Client: What is the target, and where is the site?

Consultant: It is YurK, a putative HTH-type transcriptional regulator. The site spans several strands, helical residues and a loop. The structures and changes in binding discussed here come from computer prediction, not laboratory measurement.

Client: Here is the target: MTMTYRRLTRDGSEPLWMQLMRELRRQIEAGDIAPDQPLPSEAELTDLYGVSRTVVREALRELVQQRMIYKVKGRGAFVAPRKTELRFVGSVSGSADDLRESGRRVTTHTISQALGPADQREAELLQIRVGEPVVRMRRLRRVDGQPWLLVDTALPARLVPGLERAVLENQSLYDVLRRRYGLEPVGADRWIEAVFPEPEDAALLEITTSTPLLGIESVAWLPDGTRFEAYHALHRSDQTRFFVGIR

The starting nanobody, numbered sequentially along its chain, is: QVQLVETGGGLVQPGGSLRLSCTASGFISGSSTSNWVRQAPGKGLEWLSGISDDDGSTYYADSVKGRFTISRDNAKNTLYLQMNSLQPDDTAVYFCAKIIYDDDRPLFGPPKTIWGQGTQVTVSS

Predicted starting complex, target first:
Amino acid sequence: MTMTYRRLTRDGSEPLWMQLMRELRRQIEAGDIAPDQPLPSEAELTDLYGVSRTVVREALRELVQQRMIYKVKGRGAFVAPRKTELRFVGSVSGSADDLRESGRRVTTHTISQALGPADQREAELLQIRVGEPVVRMRRLRRVDGQPWLLVDTALPARLVPGLERAVLENQSLYDVLRRRYGLEPVGADRWIEAVFPEPEDAALLEITTSTPLLGIESVAWLPDGTRFEAYHALHRSDQTRFFVGIR
Amino acid sequence: QVQLVETGGGLVQPGGSLRLSCTASGFISGSSTSNWVRQAPGKGLEWLSGISDDDGSTYYADSVKGRFTISRDNAKNTLYLQMNSLQPDDTAVYFCAKIIYDDDRPLFGPPKTIWGQGTQVTVSS
Repeated sequence: MTMTYRRLTRDGSEPLWMQLMRELRRQIEAGDIAPDQPLPSEAELTDLYGVSRTVVREALRELVQQRMIYKVKGRGAFVAPRKTELRFVGSVSGSADDLRESGRRVTTHTISQALGPADQREAELLQIRVGEPVVRMRRLRRVDGQPWLLVDTALPARLVPGLERAVLENQSLYDVLRRRYGLEPVGADRWIEAVFPEPEDAALLEITTSTPLLGIESVAWLPDGTRFEAYHALHRSDQTRFFVGIR
Repeated sequence: QVQLVETGGGLVQPGGSLRLSCTASGFISGSSTSNWVRQAPGKGLEWLSGISDDDGSTYYADSVKGRFTISRDNAKNTLYLQMNSLQPDDTAVYFCAKIIYDDDRPLFGPPKTIWGQGTQVTVSS
């Protein structure tokens, strides 16, 4: 397995331990170091990145606190097991309707909306072939003028002819899907996890890359089992909590 | 490093035809799709057609279906776009693009895309 390293900067804009922590997190999230595999030792990390042991220890301490790694006495630090998959049963109706009923002003801005070839993950989630056309969109939702949600959505283009050209500004996507295409979900699978945003996403959400978010991956299906919509959403965790009633 | 070079653009009368070529130099491994994208003056990028490396399936945007045909020659590492019945609104810079996938879970964020430099197509009397 070949690891790719980013060099740390010494310009004083960010502490070295934070830079190192993010670089190691990037490698773990990219799968460069597999779950339950060891990280390089503290000595190796000091050599590799040209930093003090104090910087390394602080970075590792933070990764332990974030549950990205765990320590075994006498053995070192290891990548934590992947998070347990959690499944929720819930409505696929737009969260904008709930916020508007609470009296909040909700707007939705389309950043991009285009036809394109499915990538491997989209194909797996939607049960279509790699390269098959999807309508792909990125939308930013604001509540009372503040960014709250950034969502990337893909739909098989065959199911939604012309959607890549539809005006979705300030519209509920599910309302459009129901009204124009007759598509109503009967179920969805959702995975929820805490994440840190990439720099571009952080800029759009007007936060720092050290601000934790709630990430949701979702795929929804029709009564016949056809998967018609997949998305990944980044929710401001300081603004949002999810409710699940269990009986 | 992989580079893509488009050729075959030019001036053509309405109703005419052109064939674009895109030759890749360098090694391309793993799963990929090969695509044609255009940008008309003052407009954004418009995906036109793609071909899957896995099974050779071809896909078309409705705007070009029936008029454009994508193909490739694996021995020459060359992608083609046959464009027939060209009209003035087909005037654009045409790009080839390779979208490369690996074992990652790429649902979020764009996959790696390699772009050519583009070739101008002008449809005008």

What happens with serine in place of its Asp55 and phenylalanine in place of Leu107?

Consultant: Predicted binding is reduced. In the parent, meaning the best design so far, Asp55 in CDR2 forms a salt bridge with target Arg129, and Leu107 in CDR3 rests against target Glu217. The variant has no reliable placement. Losing the bridge may matter, but neither change is isolated.

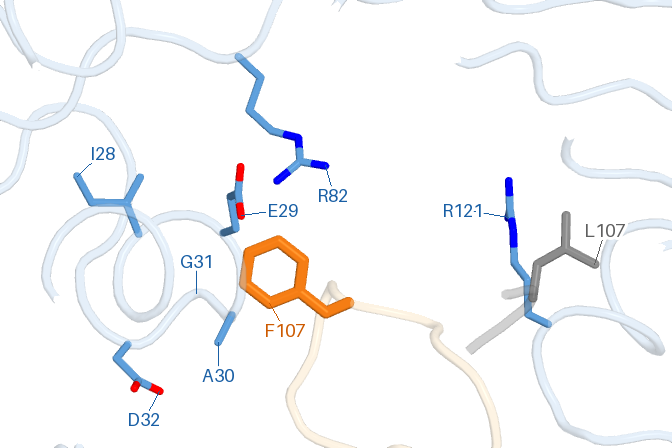
Phenylalanine (orange) in place of Leu107 (gray), overlaid on the parent's pose, with target residues including Arg82 and Arg121 in blue. These views use one predicted model apiece and draw its polar contacts as dashes; the text follows the consensus of the predictions, so the two can differ.

Client: And phenylalanine in place of Pro106?

Consultant: That is expected to hurt. This CDR3 proline has no steady target contact, yet the variant cannot be placed confidently. Its rigid ring may help shape the loop.

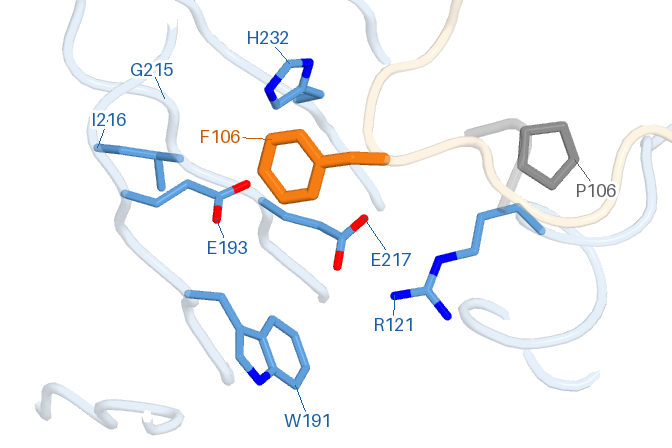
Phenylalanine in place of Pro106, overlaid on the parent's pose, with target Trp191, Glu217 and His232.

Client: What if that phenylalanine comes with histidine in place of Arg105?

Consultant: Predicted binding is essentially unchanged, so the parent stays. Neither original CDR3 residue holds a steady contact. In the variant, His105 meets target Tyr174, while Phe106 lies against target Arg190 and makes backbone hydrogen bonds to it and Tyr231. These contacts belong to a different pose, so they do not simply add to the old interface.

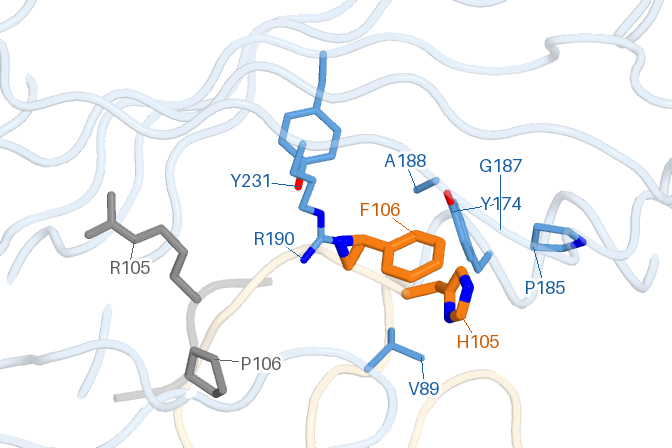
Histidine and phenylalanine in place of Arg105 and Pro106, with the parent overlaid on the new pose beside target Tyr174, Arg190 and Tyr231.

Client: How about histidine in place of Tyr101 and tryptophan in place of Leu107?

Consultant: The pair is expected to help and is carried forward. In CDR3, His101 keeps tyrosine's contacts with target Asp119, Gln120 and Val130 but loses its hydrogen bond to the Ala118 backbone. Position 107 trades target Glu217 for His232. The broad indole ring may pack better, though either change could be responsible.

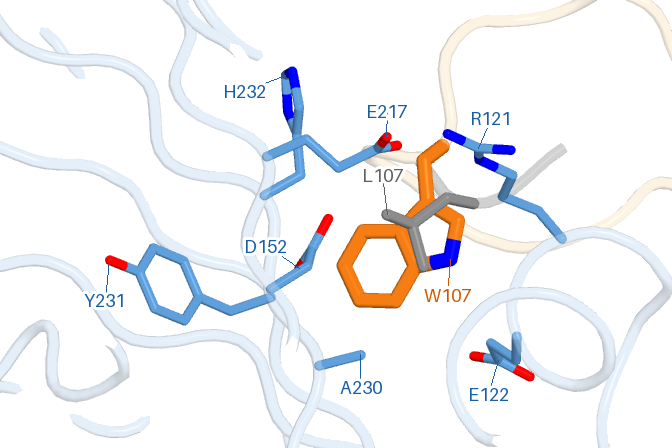
Tryptophan in place of Leu107, with target Arg121, Glu217 and His232.

Client: Glutamate in place of Tyr59, with aspartate in place of Trp107?

Consultant: They are expected to reduce affinity. Tyr59 in CDR2 covers target Gly131, Glu132 and Pro133, and Trp107 meets target His232. No dependable pose remains, plausibly because smaller, acidic groups replace aromatic surfaces near target glutamates.

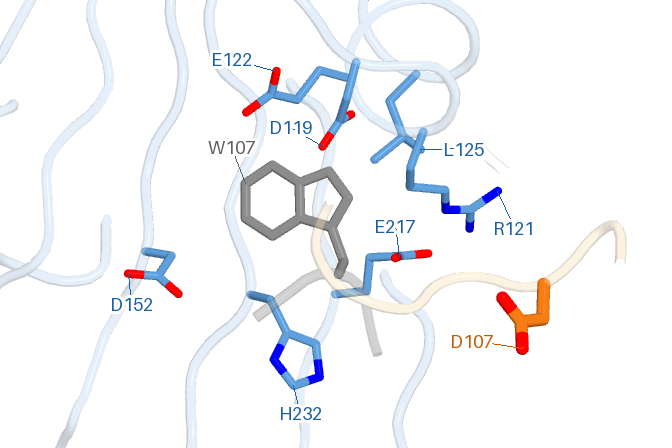
Aspartate in place of Trp107, overlaid on the parent's pose, with target Glu122, Glu217 and His232.

Client: What does lysine in place of Gly109 do?

Consultant: Predicted binding is improved, making this the parent. The CDR3 glycine only grazes target Arg138 and Asp152, whereas lysine reaches target Asp201 for a salt bridge. That attraction apparently outweighs sitting near the positive Arg138.

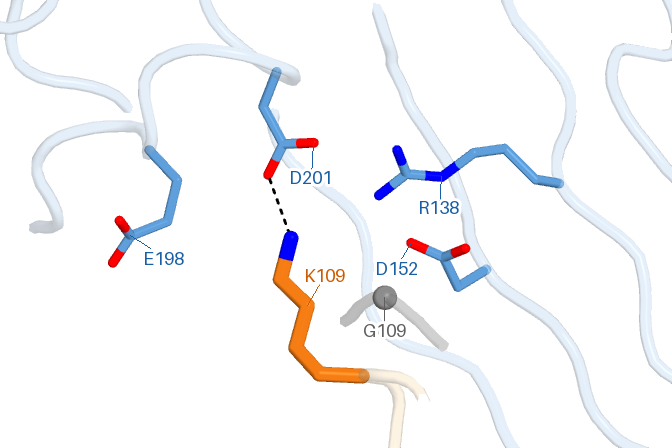
Lysine in place of Gly109, with target Arg138, Asp152 and Asp201.

Client: And methionine in place of Thr33?

Consultant: It is expected to hurt badly. Thr33 in CDR1 lightly brushes target Pro117, Val130 and Gly131. With methionine the placement becomes uncertain, suggesting too little room for a long side chain.

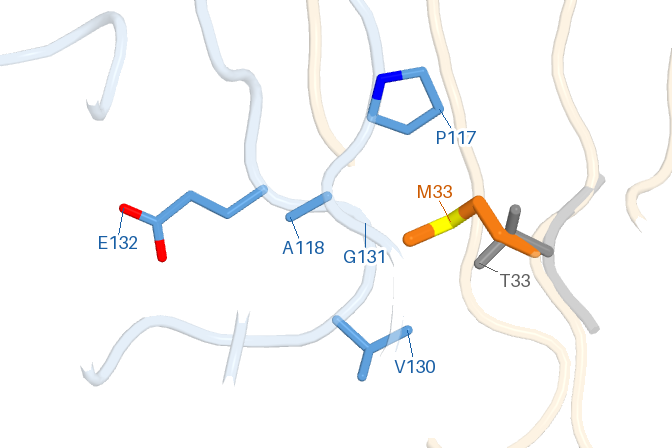
Methionine in place of Thr33, overlaid on the parent's pose, with target Pro117, Val130 and Gly131.

Client: What about asparagine in place of Arg105?

Consultant: Predicted binding is sharply reduced. In the current parent, Arg105 has a salt bridge to target Asp119 and a backbone hydrogen bond to target Arg121. Shorter, neutral asparagine cannot supply that bridge, which may explain why no convincing pose emerges.

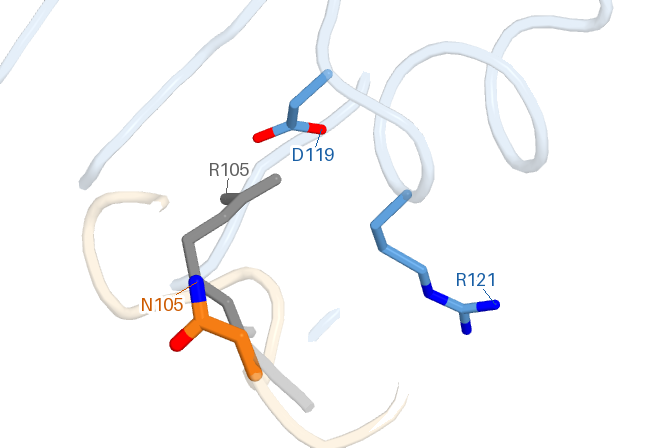
Asparagine in place of Arg105, with target Asp119 and Arg121.

Client: How does the round with valine in place of Asn35 and leucine in place of His101 go?

Consultant: It is expected to reduce affinity. Position 35 in CDR1 loses its faint touch on target Pro117, and framework Trp47 loses its contact there too. Leu101 still meets target Asp119 and Val130, but a hydrogen bond between backbones replaces the packing against Gln120. Poorer coverage of Pro117 is one possible cause.

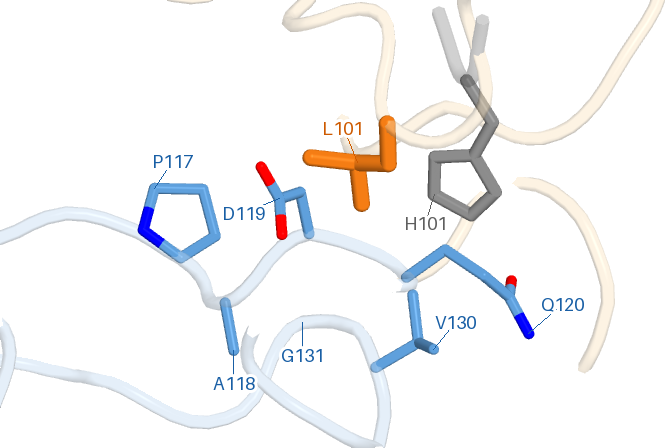
Leucine in place of His101, with target Asp119, Gln120 and Val130.

Client: And leucine in place of Thr33?

Consultant: Predicted binding is greatly reduced, with no trustworthy pose. Like methionine, leucine probably crowds target Pro117, Val130 and Gly131, which threonine just skims.

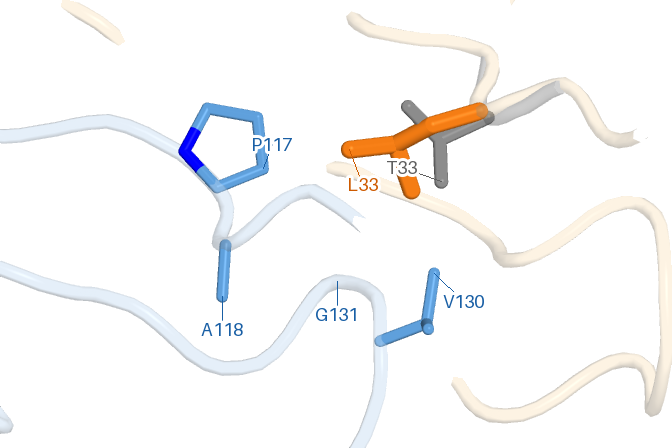
Leucine in place of Thr33, overlaid on the parent's pose, with target Pro117, Val130 and Gly131.

Client: Alanine in place of Asp55, plus aspartate in place of Tyr59?

Consultant: Together they are expected to hurt severely. Both parent residues engage target Arg129, by salt bridge and hydrogen bond respectively, and the tyrosine also covers target Gly131 through Pro133. The variant finds no clear placement, perhaps because it gives up both bridge and ring while putting an acid near target Glu132.

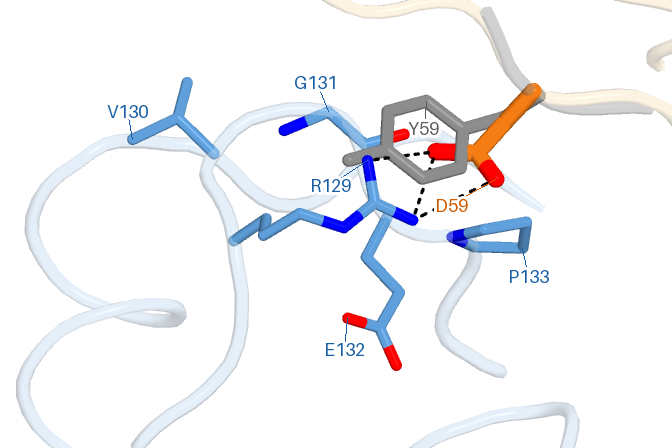
Aspartate in place of Tyr59, with target Arg129, Glu132 and Pro133.

Client: What of tyrosine in place of His101 and proline in place of Trp107?

Consultant: Predicted binding is much reduced, and the pose is unresolved. The parent's His101 contacts target Asp119, Gln120 and Val130. Its Trp107 now nestles among target Arg121, Glu122, Leu125, Glu217, Ala230 and Tyr231, hydrogen bonding to Glu217. Since the starting design accommodates Tyr101, proline is the likelier culprit.

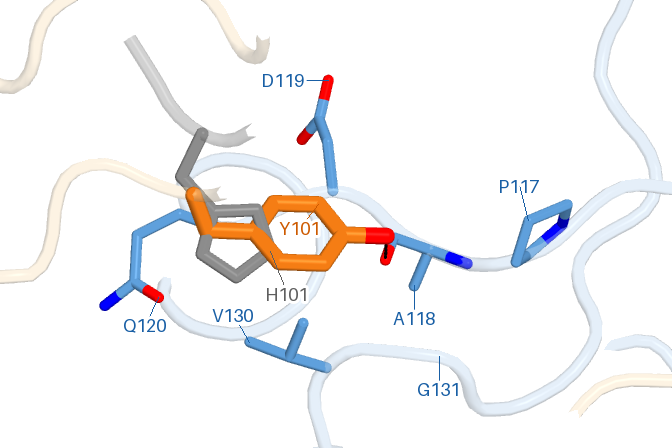
Tyrosine in place of His101, with target Asp119, Gln120 and Val130.

Client: Aspartate in place of Ser57, with isoleucine in place of Trp107?

Consultant: These are expected to reduce affinity substantially. Position 57 in CDR2 exchanges a hydrogen bond with target Arg129 for a salt bridge. Ile107 keeps some packing and meets target His232, but loses Glu122, Ala230, Tyr231 and the hydrogen bond to Glu217. The new bridge seemingly cannot make up for the indole.

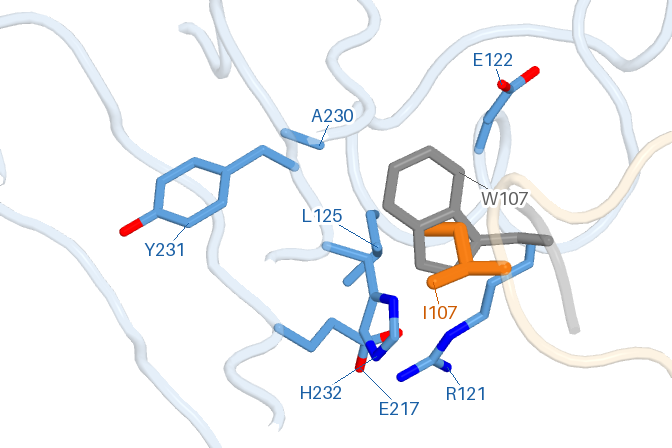
Isoleucine in place of Trp107, with target Leu125, Glu217 and Tyr231.

Client: And serine in place of both Gly30 and Thr33?

Consultant: That is expected to enhance affinity greatly, and both are kept. Position 30 in CDR1 has no steady contact either way, while Ser33 still grazes target Pro117 and Gly131 but no longer Val130. Elsewhere, binder Ser32 gains a hydrogen bond to target Gln120, Ser52 gains one to the target's Val130 backbone, and Asn35 settles against target Pro117, although His101 leaves target Asp119 and Val130. A smaller residue 33 may let its neighbours approach, but Ser30 could also contribute.

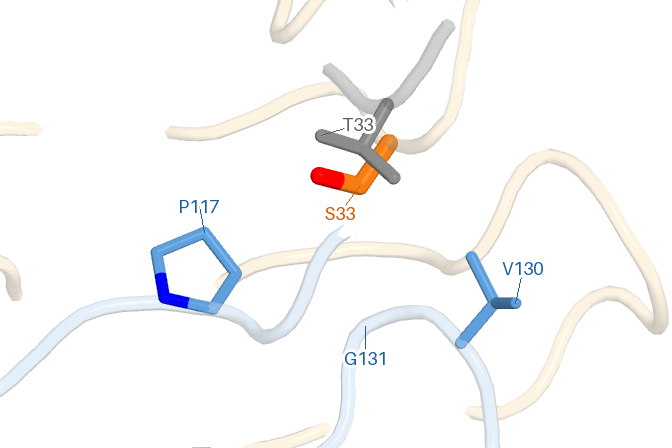
Serine in place of Thr33, with target Pro117, Val130 and Gly131.

Client: Which design is best overall?

Consultant: This one, with predicted binding far better than at the start. It carries Ser30, Ser33, His101, Trp107 and Lys109: QVQLVETGGGLVQPGGSLRLSCTASGFISSSSSSNWVRQAPGKGLEWLSGISDDDGSTYYADSVKGRFTISRDNAKNTLYLQMNSLQPDDTAVYFCAKIIHDDDRPWFKPPKTIWGQGTQVTVSS

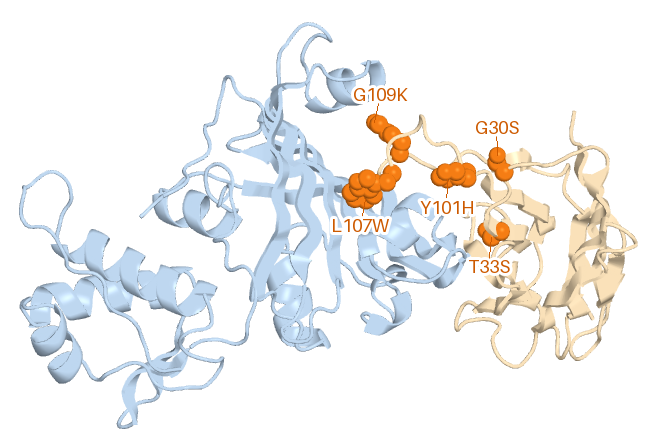
The whole complex, with the target pale blue, the binder pale orange and side chains differing from the start as orange spheres.

Client: So what does this target want from a binder?

Consultant: The predictions favor aromatic packing in two areas: binder Trp47 and Tyr59 over the strands bearing target Pro117 and Pro133, and binder Trp107 and Phe108 around target Glu217 and His232. They favor complementary charges, with Asp55 facing target Arg129 and Lys109 facing target Asp201. Arginine is preferred to asparagine at 105, though the best design retains only its backbone bond to target Arg121. Position 33 appears best kept small, with Ser32, Ser52 and His101 supplying hydrogen bonds nearby.

They disfavor bulk at 33 and, on the less certain evidence of paired changes, acids at 59 or trading Trp107 for aspartate, proline or isoleucine.